Mutating a minibinder against a Cohnella MmcQ/YjbR family protein

The target is an MmcQ/YjbR family DNA-binding protein from Cohnella: MNRRICRTGKEAPESRTRRATTGTSRRLREATVVTTDELRRLALELPEAEEHAHWDKLSYRVRGKIFAVEQPDGVTALLKMSLEEREISVSAAPDVFKVPEKYAKLAYVFVRLDRIERDELRALLAGAWMQVAPKSLVKRFVG

The starting binder is: SLFERLERLLRRAEEIAEGSPRRRKIVRGFERYYAFFERNPEQFSERTLRRRVRYFRALLERLRAIAEEERAAQ

Structure prediction before any mutation:
């Protein structure tokens, strides 16, 4: 993850446009814009979720299984999602959900963090986590 | 309400999926989403729930298409 380039390049500010917005109304809009910090917070809220740094990627795992990966561009997350749900999601919201070319046959989807609400991302992360977490843990989580 | 709409769509999806393991597996994923929303209603805005209604409607369309594929394969 290139945190240093967020200060000088396209990623120089933590958000390229939010630093120009100030005041109460602008702070509330910035608070609702999903960042990689918010991705981290929401992912780690899930039971037994762990952050793993591997080479240049931050992944979020439960019992060793990946459910989310932060992408280098700082605005995309790779989430575990069945091929059928991915198809539905891309059809319904193609500006938010993209098929990852490298993983087109695998159960993953790209999600544009800058085009999704925080509460929707929370639901997607919970869904990703539920696909890979042990069933007993899932039952305790949703009942 | 939006929760009632989601529930109705989900029950309809369950009906379409009856007797098909493939369709039932897809619906189970959405049943888990609904359970999560119902258990945490204050965490989800009306805007987000309206988007989820759109996805649940798209689920129905997809299930119907799969059902046609399964019938055509017979």
């Amino acid at each position: 993850m290139n945190r240093r380039i967020c200060r000088t390049g396209k990623e120089a500010p933590e958000s390229r446009t939010r630093r120009a917005t100030t005041g109460t109304s602008r702070r509330l809009r910035e608070a609702t814009v999903v960042t990689t910090d918010e991705l981290r917070r929401l992912a780690l809220e899930l039971p037994e979720a762990e952050e793993h740094a591997h080479w240049d990627k931050l992944s979020y795992r439960v019992r060793g299984k990946i459910f989310a990966v932060e992408q280098p561009d700082g605005v995309t997350a790779l989430l575990k999602m069945s091929l059928e749900e991915r198809e539905i999601s891309v059809s319904a919201a193609p500006d938010v959900f993209k098929v990852p070319e490298k993983y087109a046959k695998l159960a993953y989807v790209f999600v544009r963090l800058d085009r999704i609400e925080r509460d929707e991302l929370r639901a997607l992360l919970a869904g990703a986590w539920m696909q890979v977490a042990p069933k007993s843990l899932v039952k305790r989580f949703v009942g | 309400s939006l929760f009632e709409r989601l529930e109705r769509l989900l029950r309809r999806a369950e009906e379409i999926a009856e007797g098909s393991p493939r369709r039932r597996k897809i619906v189970r994923g959405f049943e888990r989403y609904y359970a999560f929303f119902e258990r945490n209603p204050e965490q989800f805005s009306e805007r987000t729930l309206r988007r989820r209604v759109r996805y649940f409607r798209a689920l129905l369309e997809r299930l119907r298409a799969i059902a046609e594929e399964e019938r055509a394969a017979q």

All structures and binding effects here are predicted rather than measured, and could be mistaken.

The first design mutates the binder's R to I at position 32 and F to E at position 36. Computed binding goes down sharply. I32 still touches target M130, but where F36 lay against target R122, A123, A126, F141 and V142, E36 keeps only A123. A charge probably suits this largely nonpolar patch poorly, though neither mutation is tested alone.

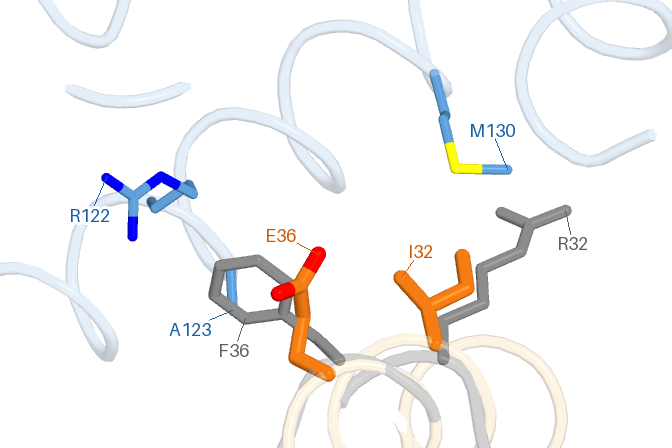
R to I at 32 and F to E at 36 near target R122, A123 and M130, with old side chains gray (overlaid on the new pose), new ones orange and target residues blue. These views use one predicted model apiece and draw its polar contacts as dashes; the text goes by what most predictions agree on, which may be fewer bonds.

Again from the start, F to L at position 30 comes with T to S at position 48. Computed binding drops a long way. L30 loses the ring's packing on target E85 and I88, while S48 keeps the hydrogen bond to target D119 but stops packing against it. Either loss could contribute.

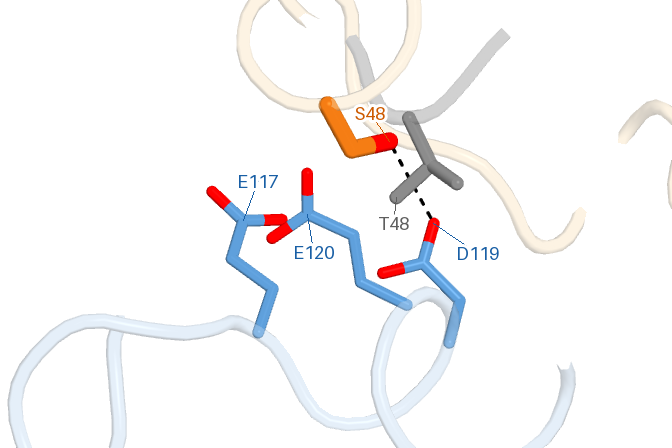
T to S at 48, with target E117, D119 and E120.

With F to L at position 36 alone, computed binding goes up, and this becomes the running best. Leucine, in the binder's second helix, keeps target A123, A126 and F141 while giving up R122 and V142. The contacts alone do not explain the gain; a smaller hydrophobic side chain may fit more comfortably.

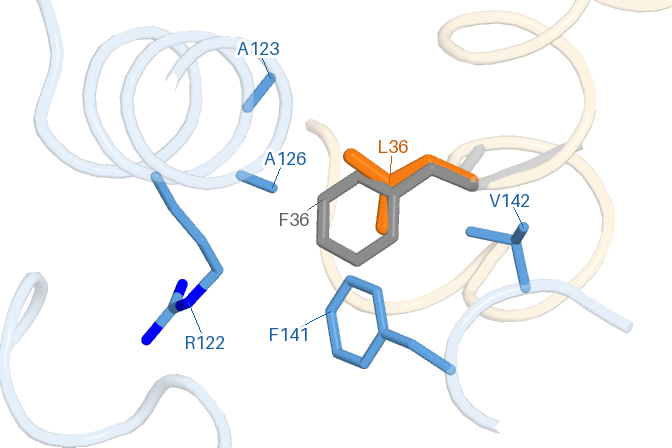
F to L at 36, with target R122, A123, A126, F141 and V142.

The next design adds F to V at position 30 and L to Y at position 36. Computed binding goes down. Y36 meets the same target residues as leucine, but V30 only grazes target E85 and misses I88. Shorter reach at 30 and a ring's return at 36 are both plausible causes.

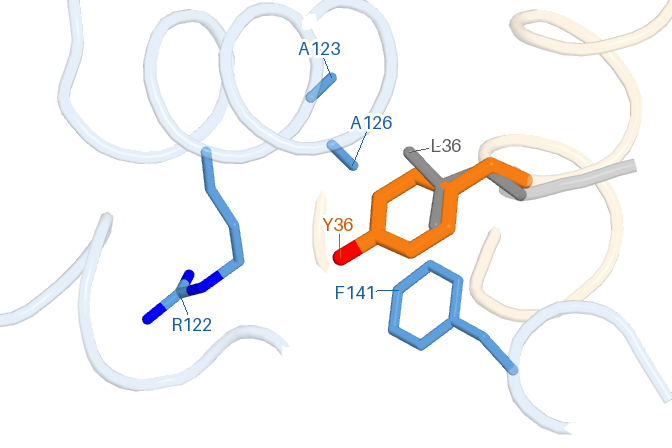
L to Y at 36, with target A123, A126 and F141.

R to I at position 51 and Y to I at position 55, both in the third helix, leave computed binding about level. The R51 salt bridge and Y55 hydrogen bond to target E120 disappear, though I51 still packs there and I55 keeps target A92 and F97. New hydrogen bonds from binder S45 and R47 may compensate.

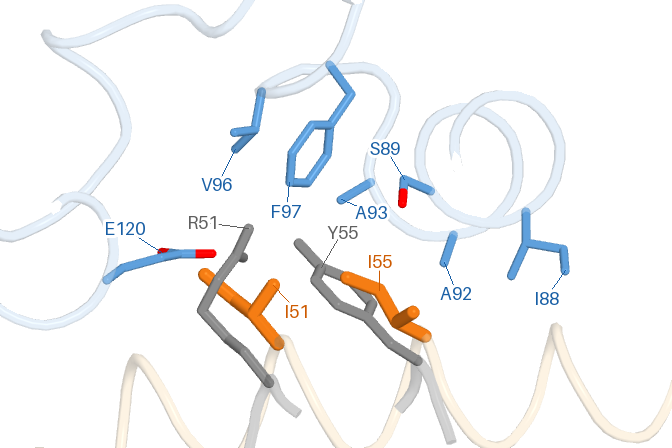
R to I at 51 and Y to I at 55, with target A92, F97 and E120.

Y to R at position 33 sends computed binding far down. The tyrosine hydrogen-bonded to target E85 and packed against E85, L124 and G127. Arginine forms a salt bridge with E85 and a hydrogen bond to target S89, but loses G127, and binder R52 loses its bridge to target E120. The new polar contacts apparently cannot replace the tyrosine's fit.

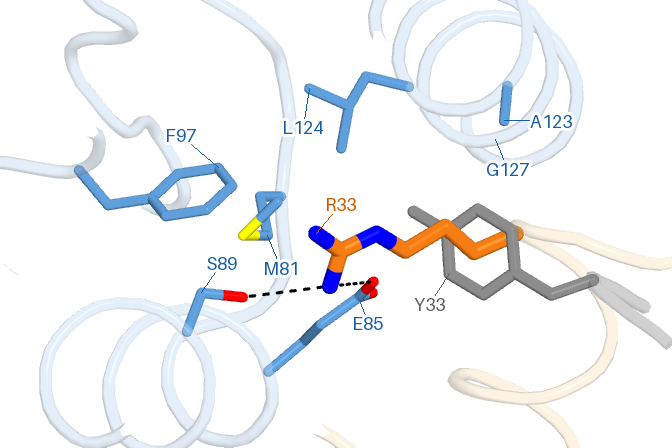
Y to R at 33, with target E85, S89, L124 and G127.

Computed binding also goes down with Y to F at position 33. Without the hydroxyl, the hydrogen bond to target E85 is gone and the ring rests only on target A123. This suggests that the hydroxyl helps hold the ring in place.

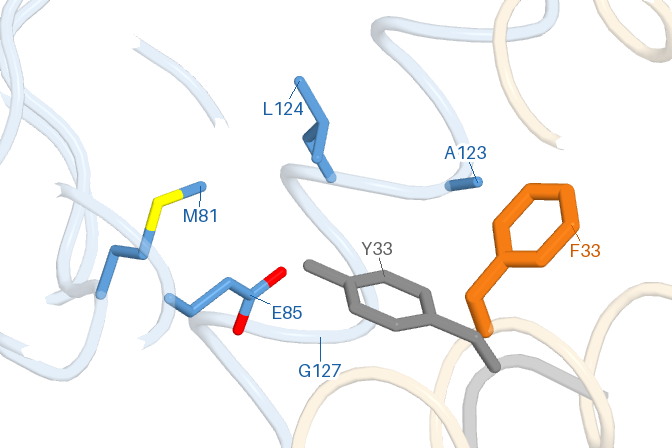
Y to F at 33, with target E85, A123, L124 and G127.

For Y to E at position 33, computed binding goes down. Glutamate loses the tyrosine's packing and puts a negative charge beside target E85, where repulsion is likely. The site seems to prefer a neutral ring that can donate a hydrogen bond.

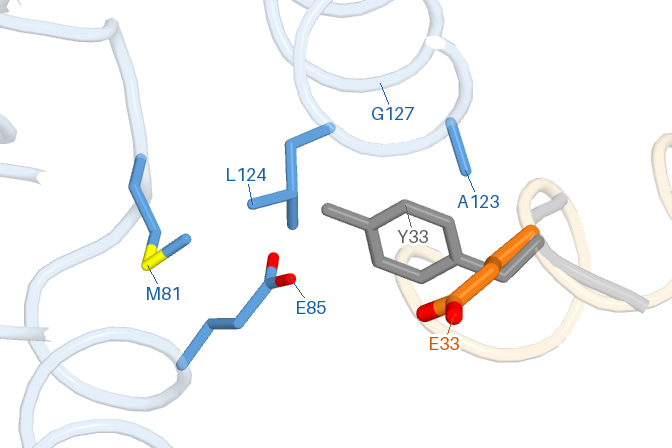
Y to E at 33, with target E85, L124 and G127.

A to K at position 35 makes little difference to computed binding. Alanine only brushed target V142, and lysine does no more than brush V142 and G143, as expected at the rim of an interface.

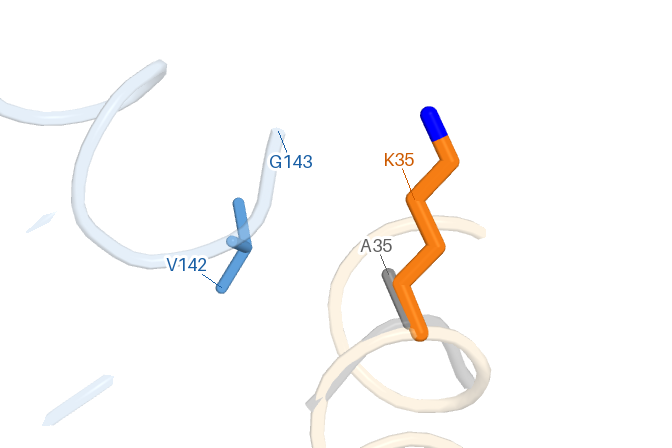
A to K at 35, with target V142 and G143.

After R to D at position 54, computed binding is much the same. The arginine's faint contact with target A92 vanishes. Tolerance of a reversed charge suggests that this position contributes little.

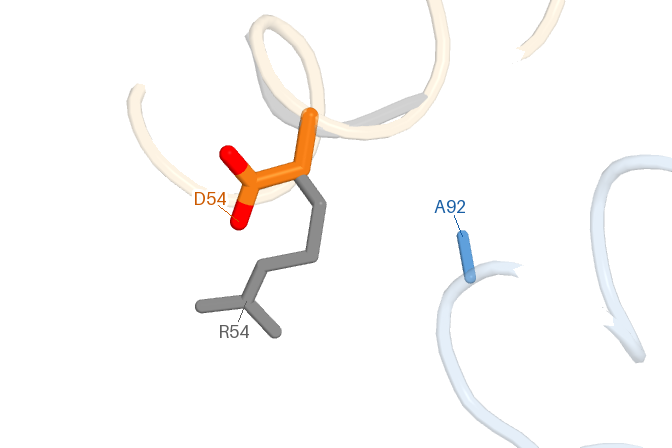
R to D at 54, with target A92.

The next design pairs G to H at position 29 with Y to H at position 55. Computed binding goes up, and both mutations join L36 in the running best. Where glycine had no steady contact, H29 hydrogen-bonds to target S82 and packs against S82, E85 and Q131. H55 keeps target A92 and F97 and adds S89, giving up A93 and the hydrogen bond to E120. Binder L36 also shifts from target A123 to M130. Filling the space at 29 is an appealing explanation, but the two effects are not separated.

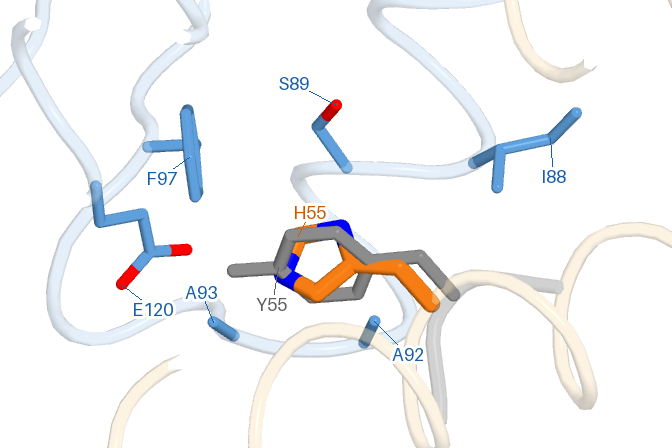
Y to H at 55, with target S89, A92, F97 and E120.

L to P at position 36 with F to W at position 37 brings computed binding steeply down. L36's packing on target A126, M130 and F141 is lost, as is F37's light touch on target A123. The binder shifts, and H29 loses its hydrogen bond. Proline may distort the helix, although the bulky tryptophan could share the blame.

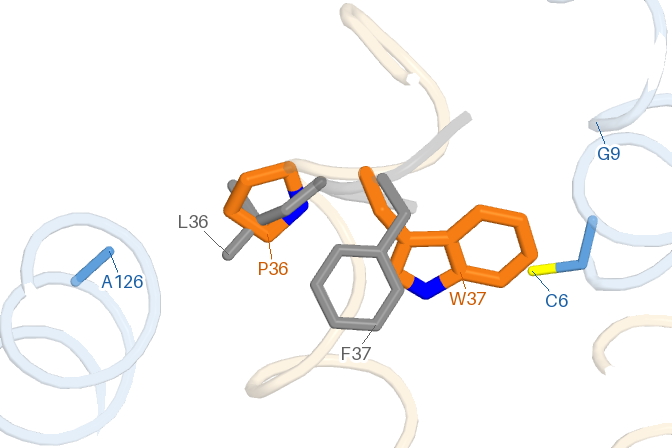
L to P at 36 and F to W at 37, with the old binder overlaid on the new pose and target C6, G9 and A126.

Next come H to Y at position 29 and L to F at position 59, and computed binding goes down heavily. Y29 keeps only target E85, losing Q131 and the hydrogen bond to S82. F59 touches target I88 as leucine did, but binder F30 comes away from E85 and I88. The larger rings may crowd it out.

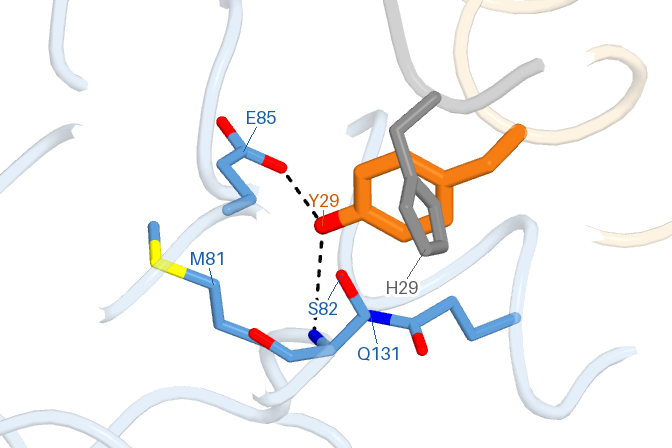
H to Y at 29, with target S82, E85 and Q131.

Computed binding holds roughly steady with R to Y at position 32 and R to Y at position 62. Y32 keeps target M130 and adds V142. Y62 gives up the salt bridge to target E87 but still packs on E87 and I88, and adds E84. Extra packing may offset the lost charge pair.

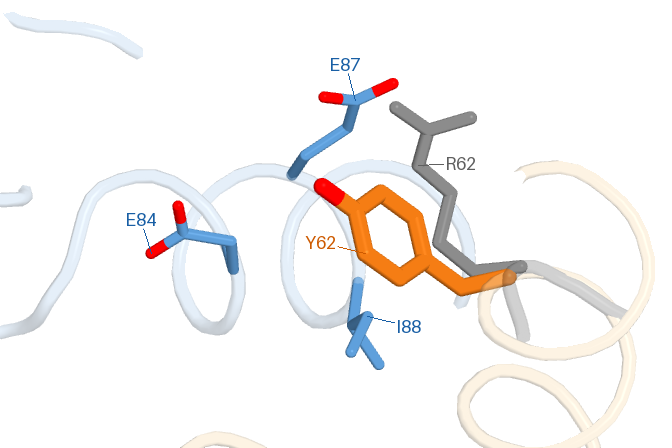
R to Y at 62, with target E84, E87 and I88.

F to W at position 44, in the loop between the second and third helices, hardly moves computed binding. The larger ring keeps target D119 and A123 and reaches R122. Binder R39 meanwhile loses its hydrogen bond to the backbone of target V142, so gains and losses may cancel.

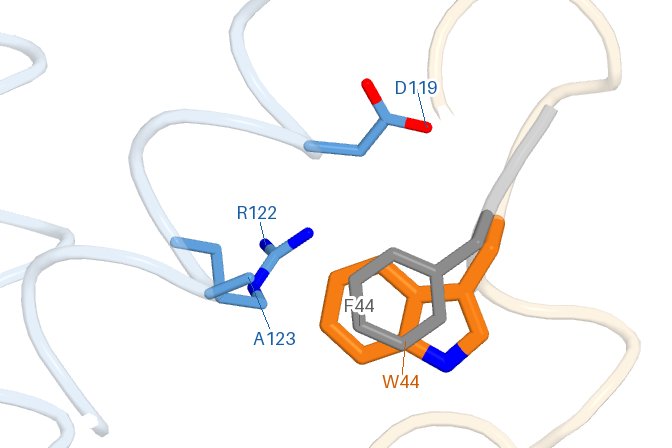
F to W at 44, with target D119, R122 and A123.

When F to L at position 30 accompanies R to A at position 39, computed binding goes far down. L30 again fails to hold target E85 and I88, A39 cannot hydrogen-bond to the backbone of target V142, and binder H29 leaves target S82. Every design that shrinks F30 has fared worse, though each carries a second mutation.

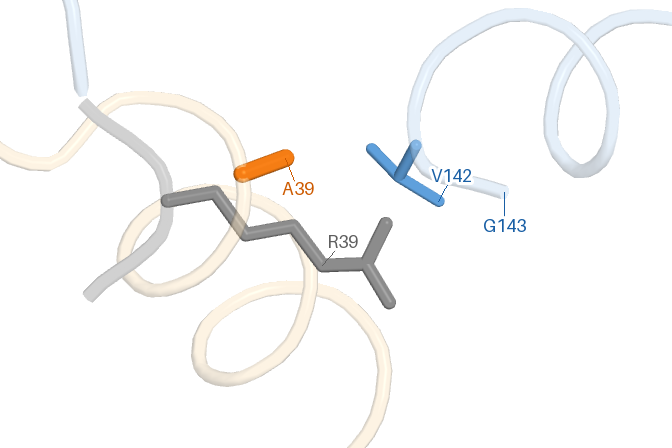
R to A at 39, with target V142 and G143.

R to K at position 51 leaves computed binding essentially unchanged. Lysine only skims target E117 and E120, where arginine packed on E120 and formed a salt bridge. As with isoleucine here, that bridge appears dispensable, perhaps because binder R52 also pairs with E120.

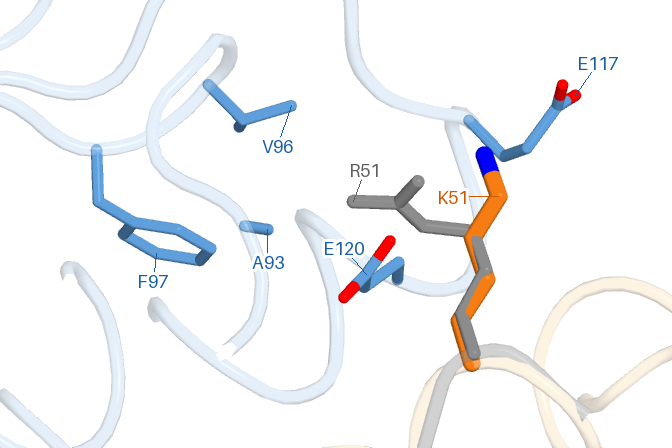
R to K at 51, with target E117 and E120.

With F to Y at position 44, computed binding stays about where it was. The ring covers target D119 and A123 as before, and the added hydroxyl gains no hydrogen bond to the target.

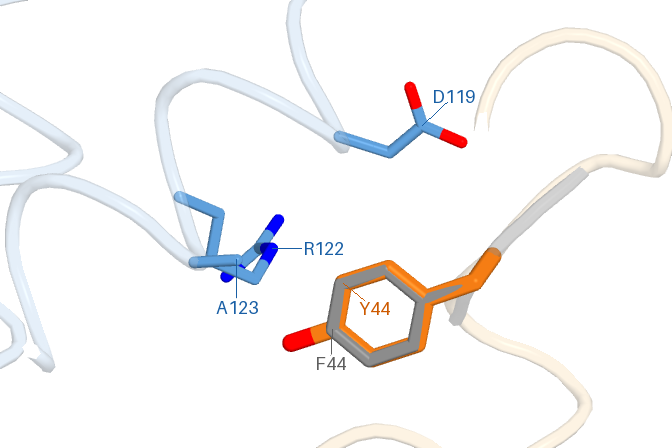
F to Y at 44, with target D119, R122 and A123.

L to A at position 36 takes computed binding down by a wide margin. Alanine loses the packing on target A126, M130 and F141, and binder H29 lets go of target S82 and Q131. A methyl group seems too short to anchor this helix, and new polar contacts with target E84 and E117 do not make up for it.

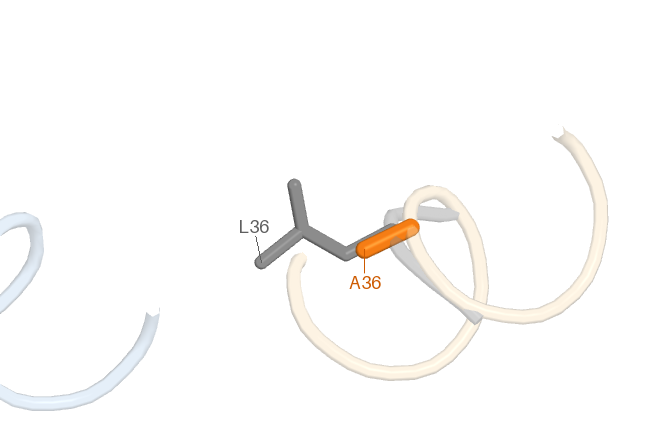
L to A at 36, with the old binder overlaid on the new pose and no target residue near enough to draw.

The best design overall carries G to H at position 29, F to L at position 36 and Y to H at position 55. Its computed binding is up on the start, and its interface is confidently predicted.

Its sequence is: SLFERLERLLRRAEEIAEGSPRRRKIVRHFERYYALFERNPEQFSERTLRRRVRHFRALLERLRAIAEEERAAQ

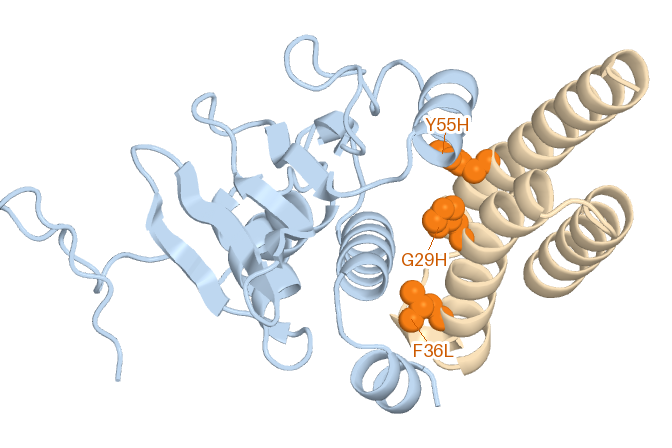
The final complex, with the target pale blue, the binder pale orange and the mutated side chains as orange spheres.

The predictions favor a binder anchored by its second helix. Position 36 needs a medium-sized hydrophobic side chain against target A126, M130 and F141: leucine beats phenylalanine and far outdoes alanine. Position 33 wants tyrosine, hydrogen-bonded to target E85. Phenylalanine at 30, over target E85 and I88, and histidines at 29 and 55, by target S82 and F97 respectively, are also favored, though only on evidence from paired mutations.

The binder's S45, R47, T48 and R52 supply hydrogen bonds and salt bridges to the target's acidic E117, D119 and E120, but their individual worth is untested. Position 44 accepts F, Y or W, and 35, 51 and 54 tolerate the changes tried. The predictions argue against a charge or the loss of the hydroxyl at 33 and against alanine at 36. Less directly, they disfavor glutamate or proline at 36, smaller side chains at 30, and larger rings at 29 and 59 together.